Sequence Changes in a Nanobody Against an HTH cro/C1-Type Domain-Containing Protein

The target was an HTH cro/C1-type domain-containing protein from Bacteria, and the binder was a nanobody; both chains are numbered sequentially from their first residue.

Target sequence: MAYTLNMTPTALKTWRKRNSYSQGRLAKILGVIPLTVSRWERGVRVIPSFLHLALRCLELEGGELKARVRKRKRR

Starting nanobody: QVQLVESGGGLVQAGGSLRLSCAASGRTSSIAIVGWFRQAPGKEREIVGAIVWKGTDTYYADSVRGRVTISRDYAQNTVYLQMNSLKPEDTAVYYCAAWGPGRLPIGNFNKAAQYWGQGTQVTVSS

The two are predicted to dock like this:
Amino acid sequence: MAYTLNMTPTALKTWRKRNSYSQGRLAKILGVIPLTVSRWERGVRVIPSFLHLALRCLELEGGELKARVRKRKRR
Amino acid sequence: QVQLVESGGGLVQAGGSLRLSCAASGRTSSIAIVGWFRQAPGKEREIVGAIVWKGTDTYYADSVRGRVTISRDYAQNTVYLQMNSLKPEDTAVYYCAAWGPGRLPIGNFNKAAQYWGQGTQVTVSS
Repeated sequence: MAYTLNMTPTALKTWRKRNSYSQGRLAKILGVIPLTVSRWERGVRVIPSFLHLALRCLELEGGELKARVRKRKRR
Repeated sequence: QVQLVESGGGLVQAGGSLRLSCAASGRTSSIAIVGWFRQAPGKEREIVGAIVWKGTDTYYADSVRGRVTISRDYAQNTVYLQMNSLKPEDTAVYYCAAWGPGRLPIGNFNKAAQYWGQGTQVTVSS
């Protein structure tokens, strides 16, 4: 049974950079202030155990949007 | 709009197993996460676990970790909660709930759930 691994601060930072989010933009999407994302990534605030599901939803929505845009050719 | 209907509740002996179902209908493309909650008499409603609608990622609360599994039947738009090794403390009304992509939960699971089922009673006898 996978899987309720809490994200580590390093994993969150890596995920955020891989997905091209600033701390501010990710914070806005998640409904928190940028300081909260900074604190999670610095390990001074506990990362919520549910966060990985929210981030996974962002990946799935972003991947579907990117795939649809590529199929439609912008030019 | 999304409708959620729970089923599968009932009376079960301690140590037994039970599988709950949450059938989703309506604009199910608007669902991002489905969660199971429970509320015992006189207690606050609490999360049991959740699953990403378009994938397989799950979350389980510490109180049920190792005893429950959440899965999905994509053909029937149904989410299951399989509960094993049931204890009298698991007696509660169990609710299915859903979040859309614009209101993803982060640490406050009661906030922003947009759709709720009616609940199904689970009673675990000793």

The structures and the binding effects described here were all computed rather than measured, and any of them could be wrong.

The first variant carried two replacements, I to L at position 33 in CDR1 and G to R at position 55 in CDR2. Following this pair, the binder was predicted to bind the target more weakly, and the starting design remained the incumbent. In that design, binder I33 lay against F50, L53 and C57 of the target, a largely hydrophobic patch, while binder G55 came only lightly near target L60. Neither new side chain was placed with confidence in the model, so the contacts do not explain the loss. Leucine is as greasy as isoleucine but differently branched, whereas arginine brings bulk and charge to a spot beside a leucine; either change, or both, may have been responsible.

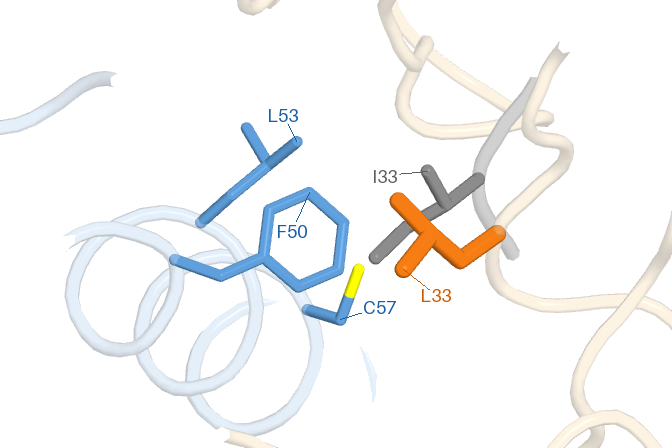
Close-up of I to L at position 33, with the old side chain in gray, the new one in orange and target residues F50, L53 and C57 in blue. Throughout, dashed lines are the polar contacts of just the one model drawn; the text goes by what most predictions agree on, which may be fewer bonds.

The next variant changed the binder by P to K at position 101 in CDR3. What followed for predicted binding was no net effect, and the incumbent was kept. Binder P101 had made only slight contact with target E61, and K101 did no more. Lysine carries a positive charge that could in principle attract the glutamate, but no salt bridge appeared in the model, which probably accounts for the flat result.

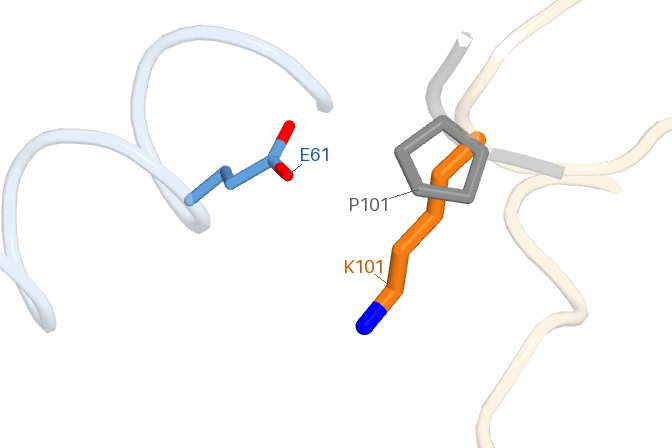
Close-up of P to K at position 101, with target residue E61.

Two replacements were then made together, G to A at position 55 in CDR2 and F to P at position 109 in CDR3. Against the incumbent, they were predicted to leave a better binder, and both were carried forward. The new A55 touched target R56 and L60 lightly, where glycine had reached only L60. P109 still rested on target F50, as F109 had, although proline is smaller and has no aromatic ring. Around it, binder I47 and W99 also came into contact with F50, while binder K54 lost its salt bridge to target E61. The added hydrophobic contact around F50 may have outweighed that loss, but the pair was tested together and the gain cannot be divided between its members.

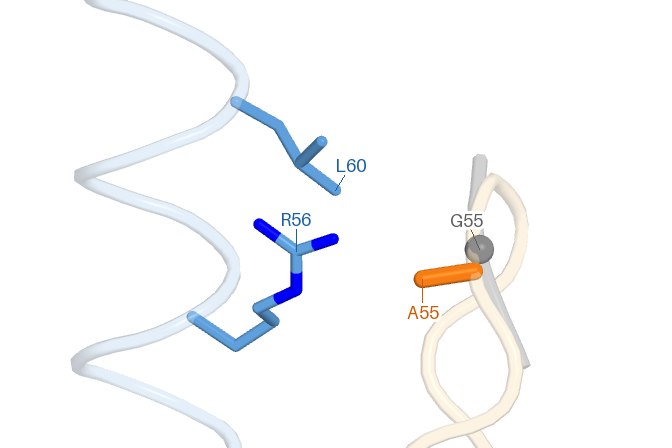
Close-up of G to A at position 55, with target residues R56 and L60.

On this new incumbent, the following variant combined T to S at position 58 with Y to D at position 59, both in CDR2. Following these changes, the binder was predicted to bind the target about as strongly as before, so neither was adopted. The backbone of binder T58 had formed a hydrogen bond to target H52; with S58 only light contact with H52 and L53 was left. Binder Y59 had lain against target S49, F50 and L53, whereas D59 touched F50 and H52 and formed a hydrogen bond to H52. Binder W99 and P105 also lost their contacts with F50. The new polar bond to the histidine may have offset the reduced hydrophobic contact.

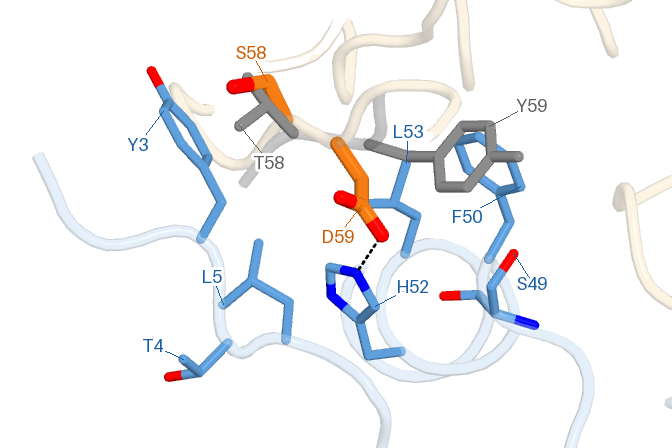
Close-up of Y to D at position 59 and T to S at position 58, with target residues Y3, T4, L5, S49, F50, H52 and L53.

The binder was next changed by I to V at position 106 in CDR3. What followed for predicted binding was enhancement, and V106 joined the incumbent. Isoleucine had sat against target L30 and W40, and the valine kept both contacts despite being one carbon smaller. Elsewhere, binder A50 and W99 no longer reached target F50. The contact list therefore gives no reason for the improvement. It shows only that the shorter hydrophobic side chain was still large enough to reach both partners.

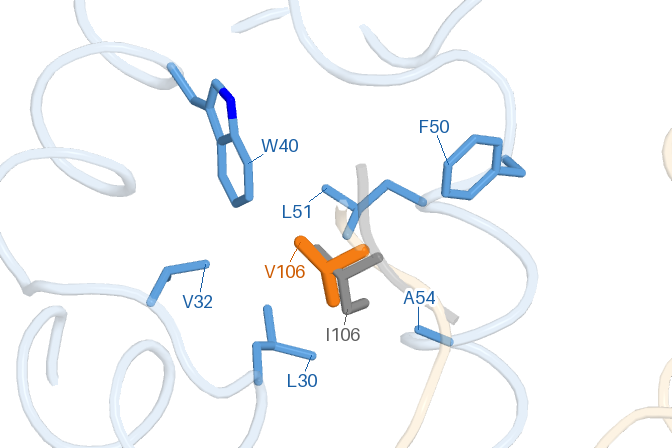
Close-up of I to V at position 106, with target residues L30, V32, W40, F50, L51 and A54.

The neighboring CDR3 position was then altered, with G to Y at position 107. Against the incumbent, this replacement was predicted to leave a better binder, and it was kept. Binder G107, having no side chain, had made only slight contact with target F50. Y107 lay against target W40 and P48 and formed hydrogen bonds to W40 and R45. Tyrosine offers both an aromatic ring and a polar hydroxyl, and this part of the target presents a tryptophan, a proline and an arginine, so the gain is plausibly due to the new contacts.

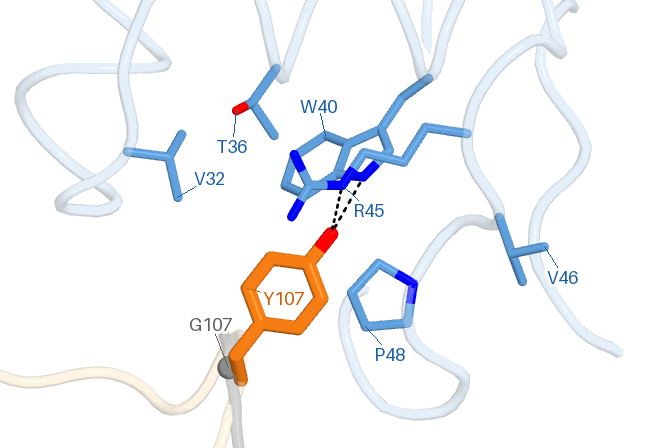
Close-up of G to Y at position 107, with target residues V32, T36, W40, R45, V46 and P48.

Position 101 in CDR3 was then revisited, this time with P to L. Following the replacement, the binder was predicted to bind the target about as strongly as before, and P101 was retained. The proline had only grazed target E61, while L101 made fuller contact with both C57 and E61. The extra contact brought no predicted benefit, perhaps because a hydrophobic side chain gains little from lying beside a charged glutamate.

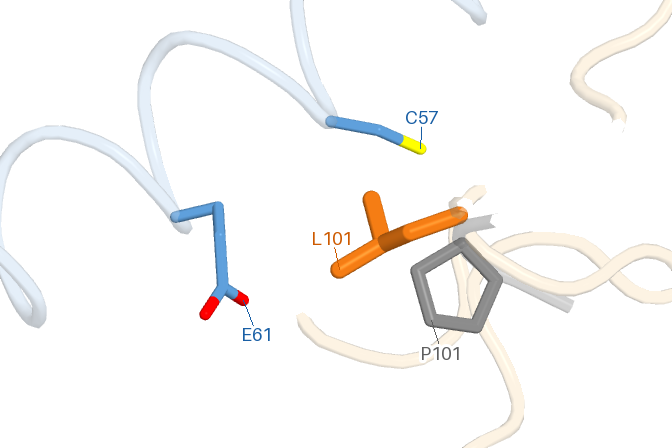
Close-up of P to L at position 101, with target residues C57 and E61.

The next replacement was N to A at position 110, toward the end of CDR3. What followed for predicted binding was enhancement, and A110 was carried forward. Neither the asparagine nor the alanine made any lasting contact with the target, and no other contact changed. The interface therefore offers no explanation. An effect within the loop itself is possible, but the model's contacts do not show one.

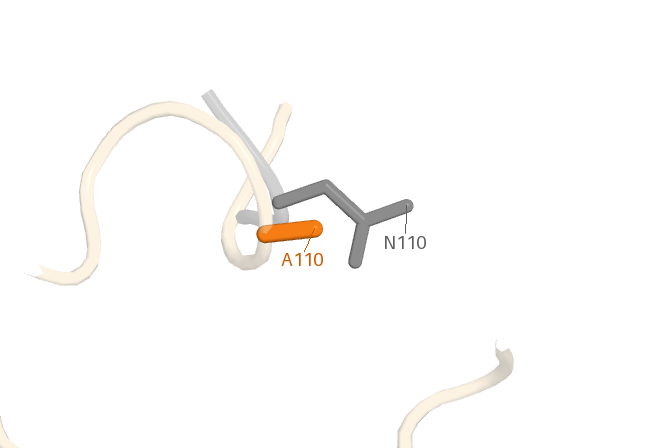
Close-up of N to A at position 110, where no target residue is close enough to be drawn.

With A110 in place, P to L at position 101 was tried again. Against the incumbent, it was predicted to leave the binder essentially unchanged, and the proline stayed. L101 again met target C57 and E61 more fully than P101 had, and binder A50 also touched target F50. The same replacement thus gave the same result in two backgrounds, which suggests that extra contact at this site counts for little.

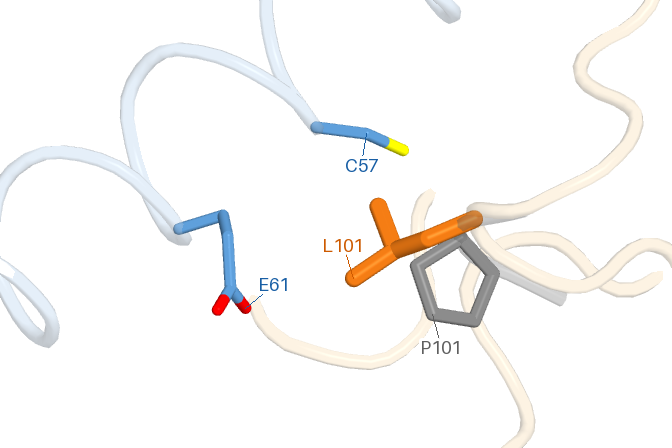
Close-up of P to L at position 101, with target residues C57 and E61.

The following variant paired A to S at position 32 in CDR1 with Y to Q at position 59 in CDR2. Following the two changes, the binder was predicted to bind the target about as strongly as before, and neither was adopted. Binder A32 had lightly touched target C57, and S32 met it more fully. Binder Y59 had covered target S49, F50, H52 and L53. Q59 still lay against S49, F50 and L53, and its side chain formed hydrogen bonds to H52 and to the backbone of S49. The backbone bond from binder T58 to H52 disappeared, as did the contact of binder P109 with F50, while binder A50, V106 and Y107 gained contacts with F50, L51 and V32 respectively. Glutamine's polar bonds probably made up for the lost aromatic ring.

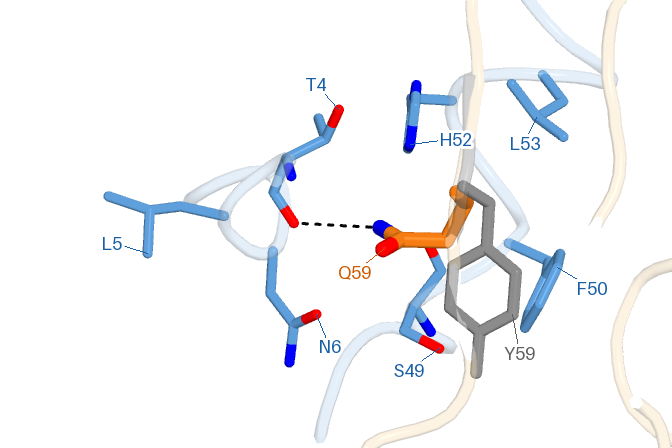
Close-up of Y to Q at position 59, with target residues T4, L5, N6, S49, F50, H52 and L53.

In CDR3, the binder was next changed by G to T at position 100. What followed for predicted binding was no net effect, and the glycine was kept. Neither residue made lasting contact with the target, so the flat outcome is in keeping with a side chain that lies away from the interface.

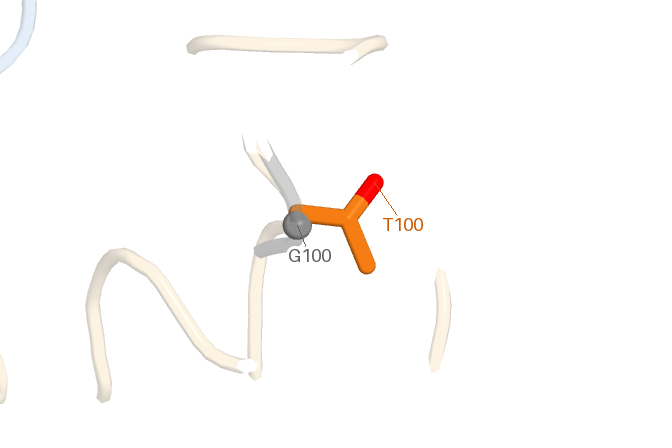
Close-up of G to T at position 100, where no target residue is close enough to be drawn.

Two CDR3 replacements came together in the next variant, V to L at position 106 and P to F at position 109. Against the incumbent, the pair was predicted to leave a far poorer binder, and both were dropped. L106 kept the valine's contacts with target L30 and W40 and added L51; F109 still lay against target F50, which binder I33 and A50 now touched as well. The contacts thus increased while the prediction fell sharply. The larger side chains may have crowded the loop, but the contacts do not show this, and the pair does not reveal which replacement did the damage.

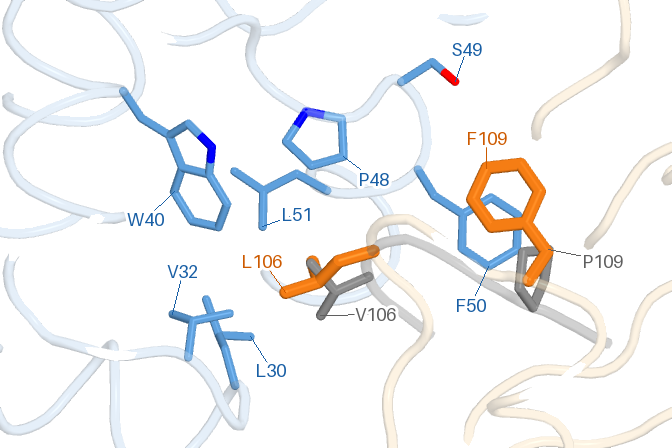
Close-up of V to L at position 106 and P to F at position 109, with target residues L30, V32, W40, P48, S49, F50 and L51.

The next variant carried G to S at position 102 in CDR3. Following this replacement, the binder was predicted to bind the target about as strongly as before, and G102 remained. Neither glycine nor serine made lasting contact with the target, so a small polar side chain here appears to have had nothing to gain or to lose.

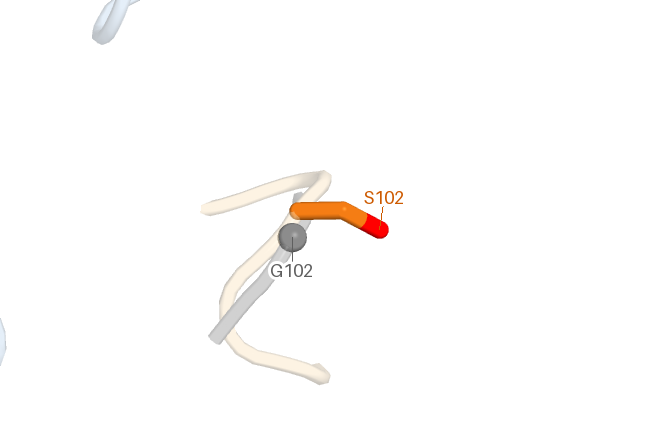
Close-up of G to S at position 102, where no target residue is close enough to be drawn.

Position 109 was then changed alone, by P to V. What followed for predicted binding was no net effect, and the proline was retained. V109 lay against target F50 just as P109 had. Binder A50 and W99 also reached F50, and binder Y107 touched target V32. Valine and proline are both compact and hydrophobic, which probably explains why one could stand in for the other.

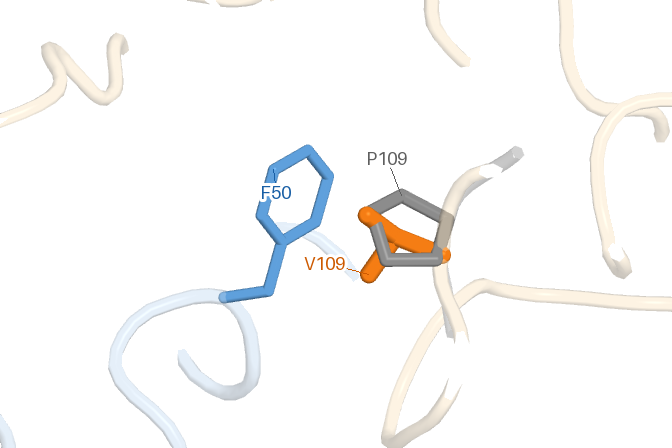
Close-up of P to V at position 109, with target residue F50.

The following variant joined D to E at position 57 in CDR2 with L to F at position 104 in CDR3. Against the incumbent, these changes were predicted to leave a poorer binder, and neither was kept. E57 preserved the salt bridge of binder D57 to target R56 and also touched H52. F104 held the leucine's contacts with target A54, C57 and L58 and added a hydrogen bond between its backbone and that of I29. Binder I33 and P101 gained contacts with F50 and E61, and the backbone of binder G102 formed a hydrogen bond to E61. Nothing in these contacts explains the loss; the added bulk of either side chain may have carried a cost they do not show.

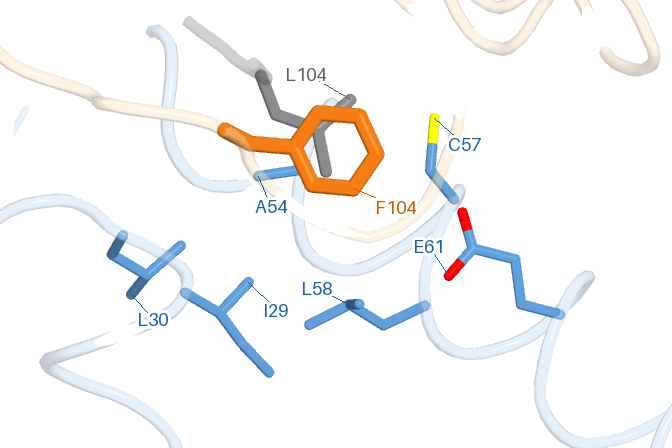
Close-up of L to F at position 104, with target residues I29, L30, A54, C57, L58 and E61.

The last variant combined Y to V at position 107 with P to Y at position 109, both in CDR3. Following them, the binder was predicted to bind the target far more weakly, and the incumbent stood. Binder Y107 had formed a hydrogen bond to target W40 and lain against W40 and P48, all of which V107 lost. Y109 stayed on target F50, and binder I33 and A50 also touched it. The missing tyrosine contacts probably contributed, since valine can supply neither the ring nor the hydrogen bond, but a share from Y109 cannot be excluded.

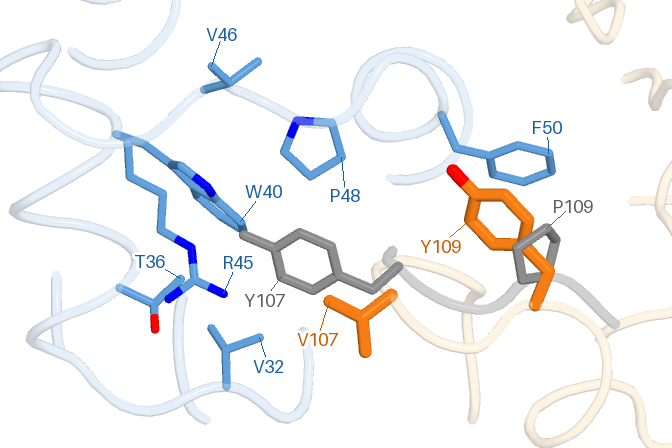
Close-up of Y to V at position 107 and P to Y at position 109, with target residues V32, T36, W40, R45, V46, P48 and F50.

The overall best design was therefore the incumbent that entered this last comparison. It differed from the starting nanobody by G to A at position 55, F to P at position 109, I to V at position 106, G to Y at position 107 and N to A at position 110, and it was predicted to bind far more strongly than the start.

Final nanobody: QVQLVESGGGLVQAGGSLRLSCAASGRTSSIAIVGWFRQAPGKEREIVGAIVWKATDTYYADSVRGRVTISRDYAQNTVYLQMNSLKPEDTAVYYCAAWGPGRLPVYNPAKAAQYWGQGTQVTVSS

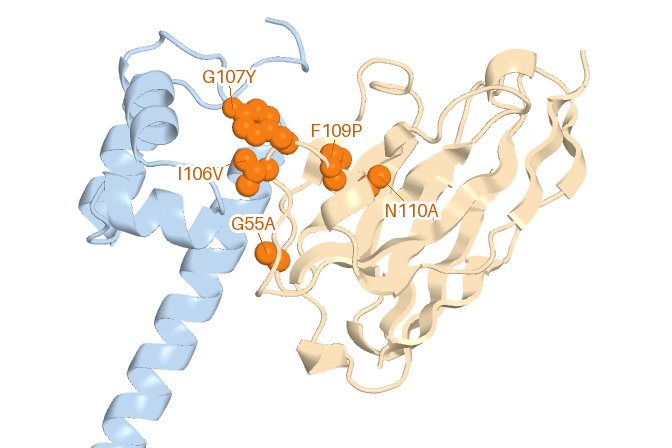
The whole final complex, with the target in pale blue, the binder in pale orange and the side chains that differ from the start as orange spheres.

Taken together, the predictions favor a binder that covers the hydrophobic surface of this target with side chains of moderate size and places polar groups at its edges. In the final model, binder I33, V52 and L104 covered target L53, C57 and their neighbors, and binder I47, Y59 and P109 met F50. Position 106 wants a hydrophobic side chain against L30 and W40, with valine predicted to be better than isoleucine; leucine was tested only in a damaging pair. Position 107 wants tyrosine, which can both stack hydrophobic surface on W40 and P48 and form a hydrogen bond. Position 109 wants something compact, proline or valine, and large aromatic residues are best avoided there, though with some doubt, because each was judged only alongside another change.

Charge matters at the rim. Binder D57 paired with target R56, and binder K54 with E64; glutamate at position 57 kept its salt bridge, yet it belonged to a variant predicted to be poorer. Alanine at position 55 is favored over arginine, again on the evidence of paired changes. Position 59 appears tolerant, since aspartate and glutamine, each tested with a second replacement, held predicted binding level by forming hydrogen bonds to H52. Positions 100, 101 and 102 offered no predicted gain from the replacements tried. More contact was not in itself a sign of stronger predicted binding, and the benefit of alanine at position 110 remains unexplained by the interface.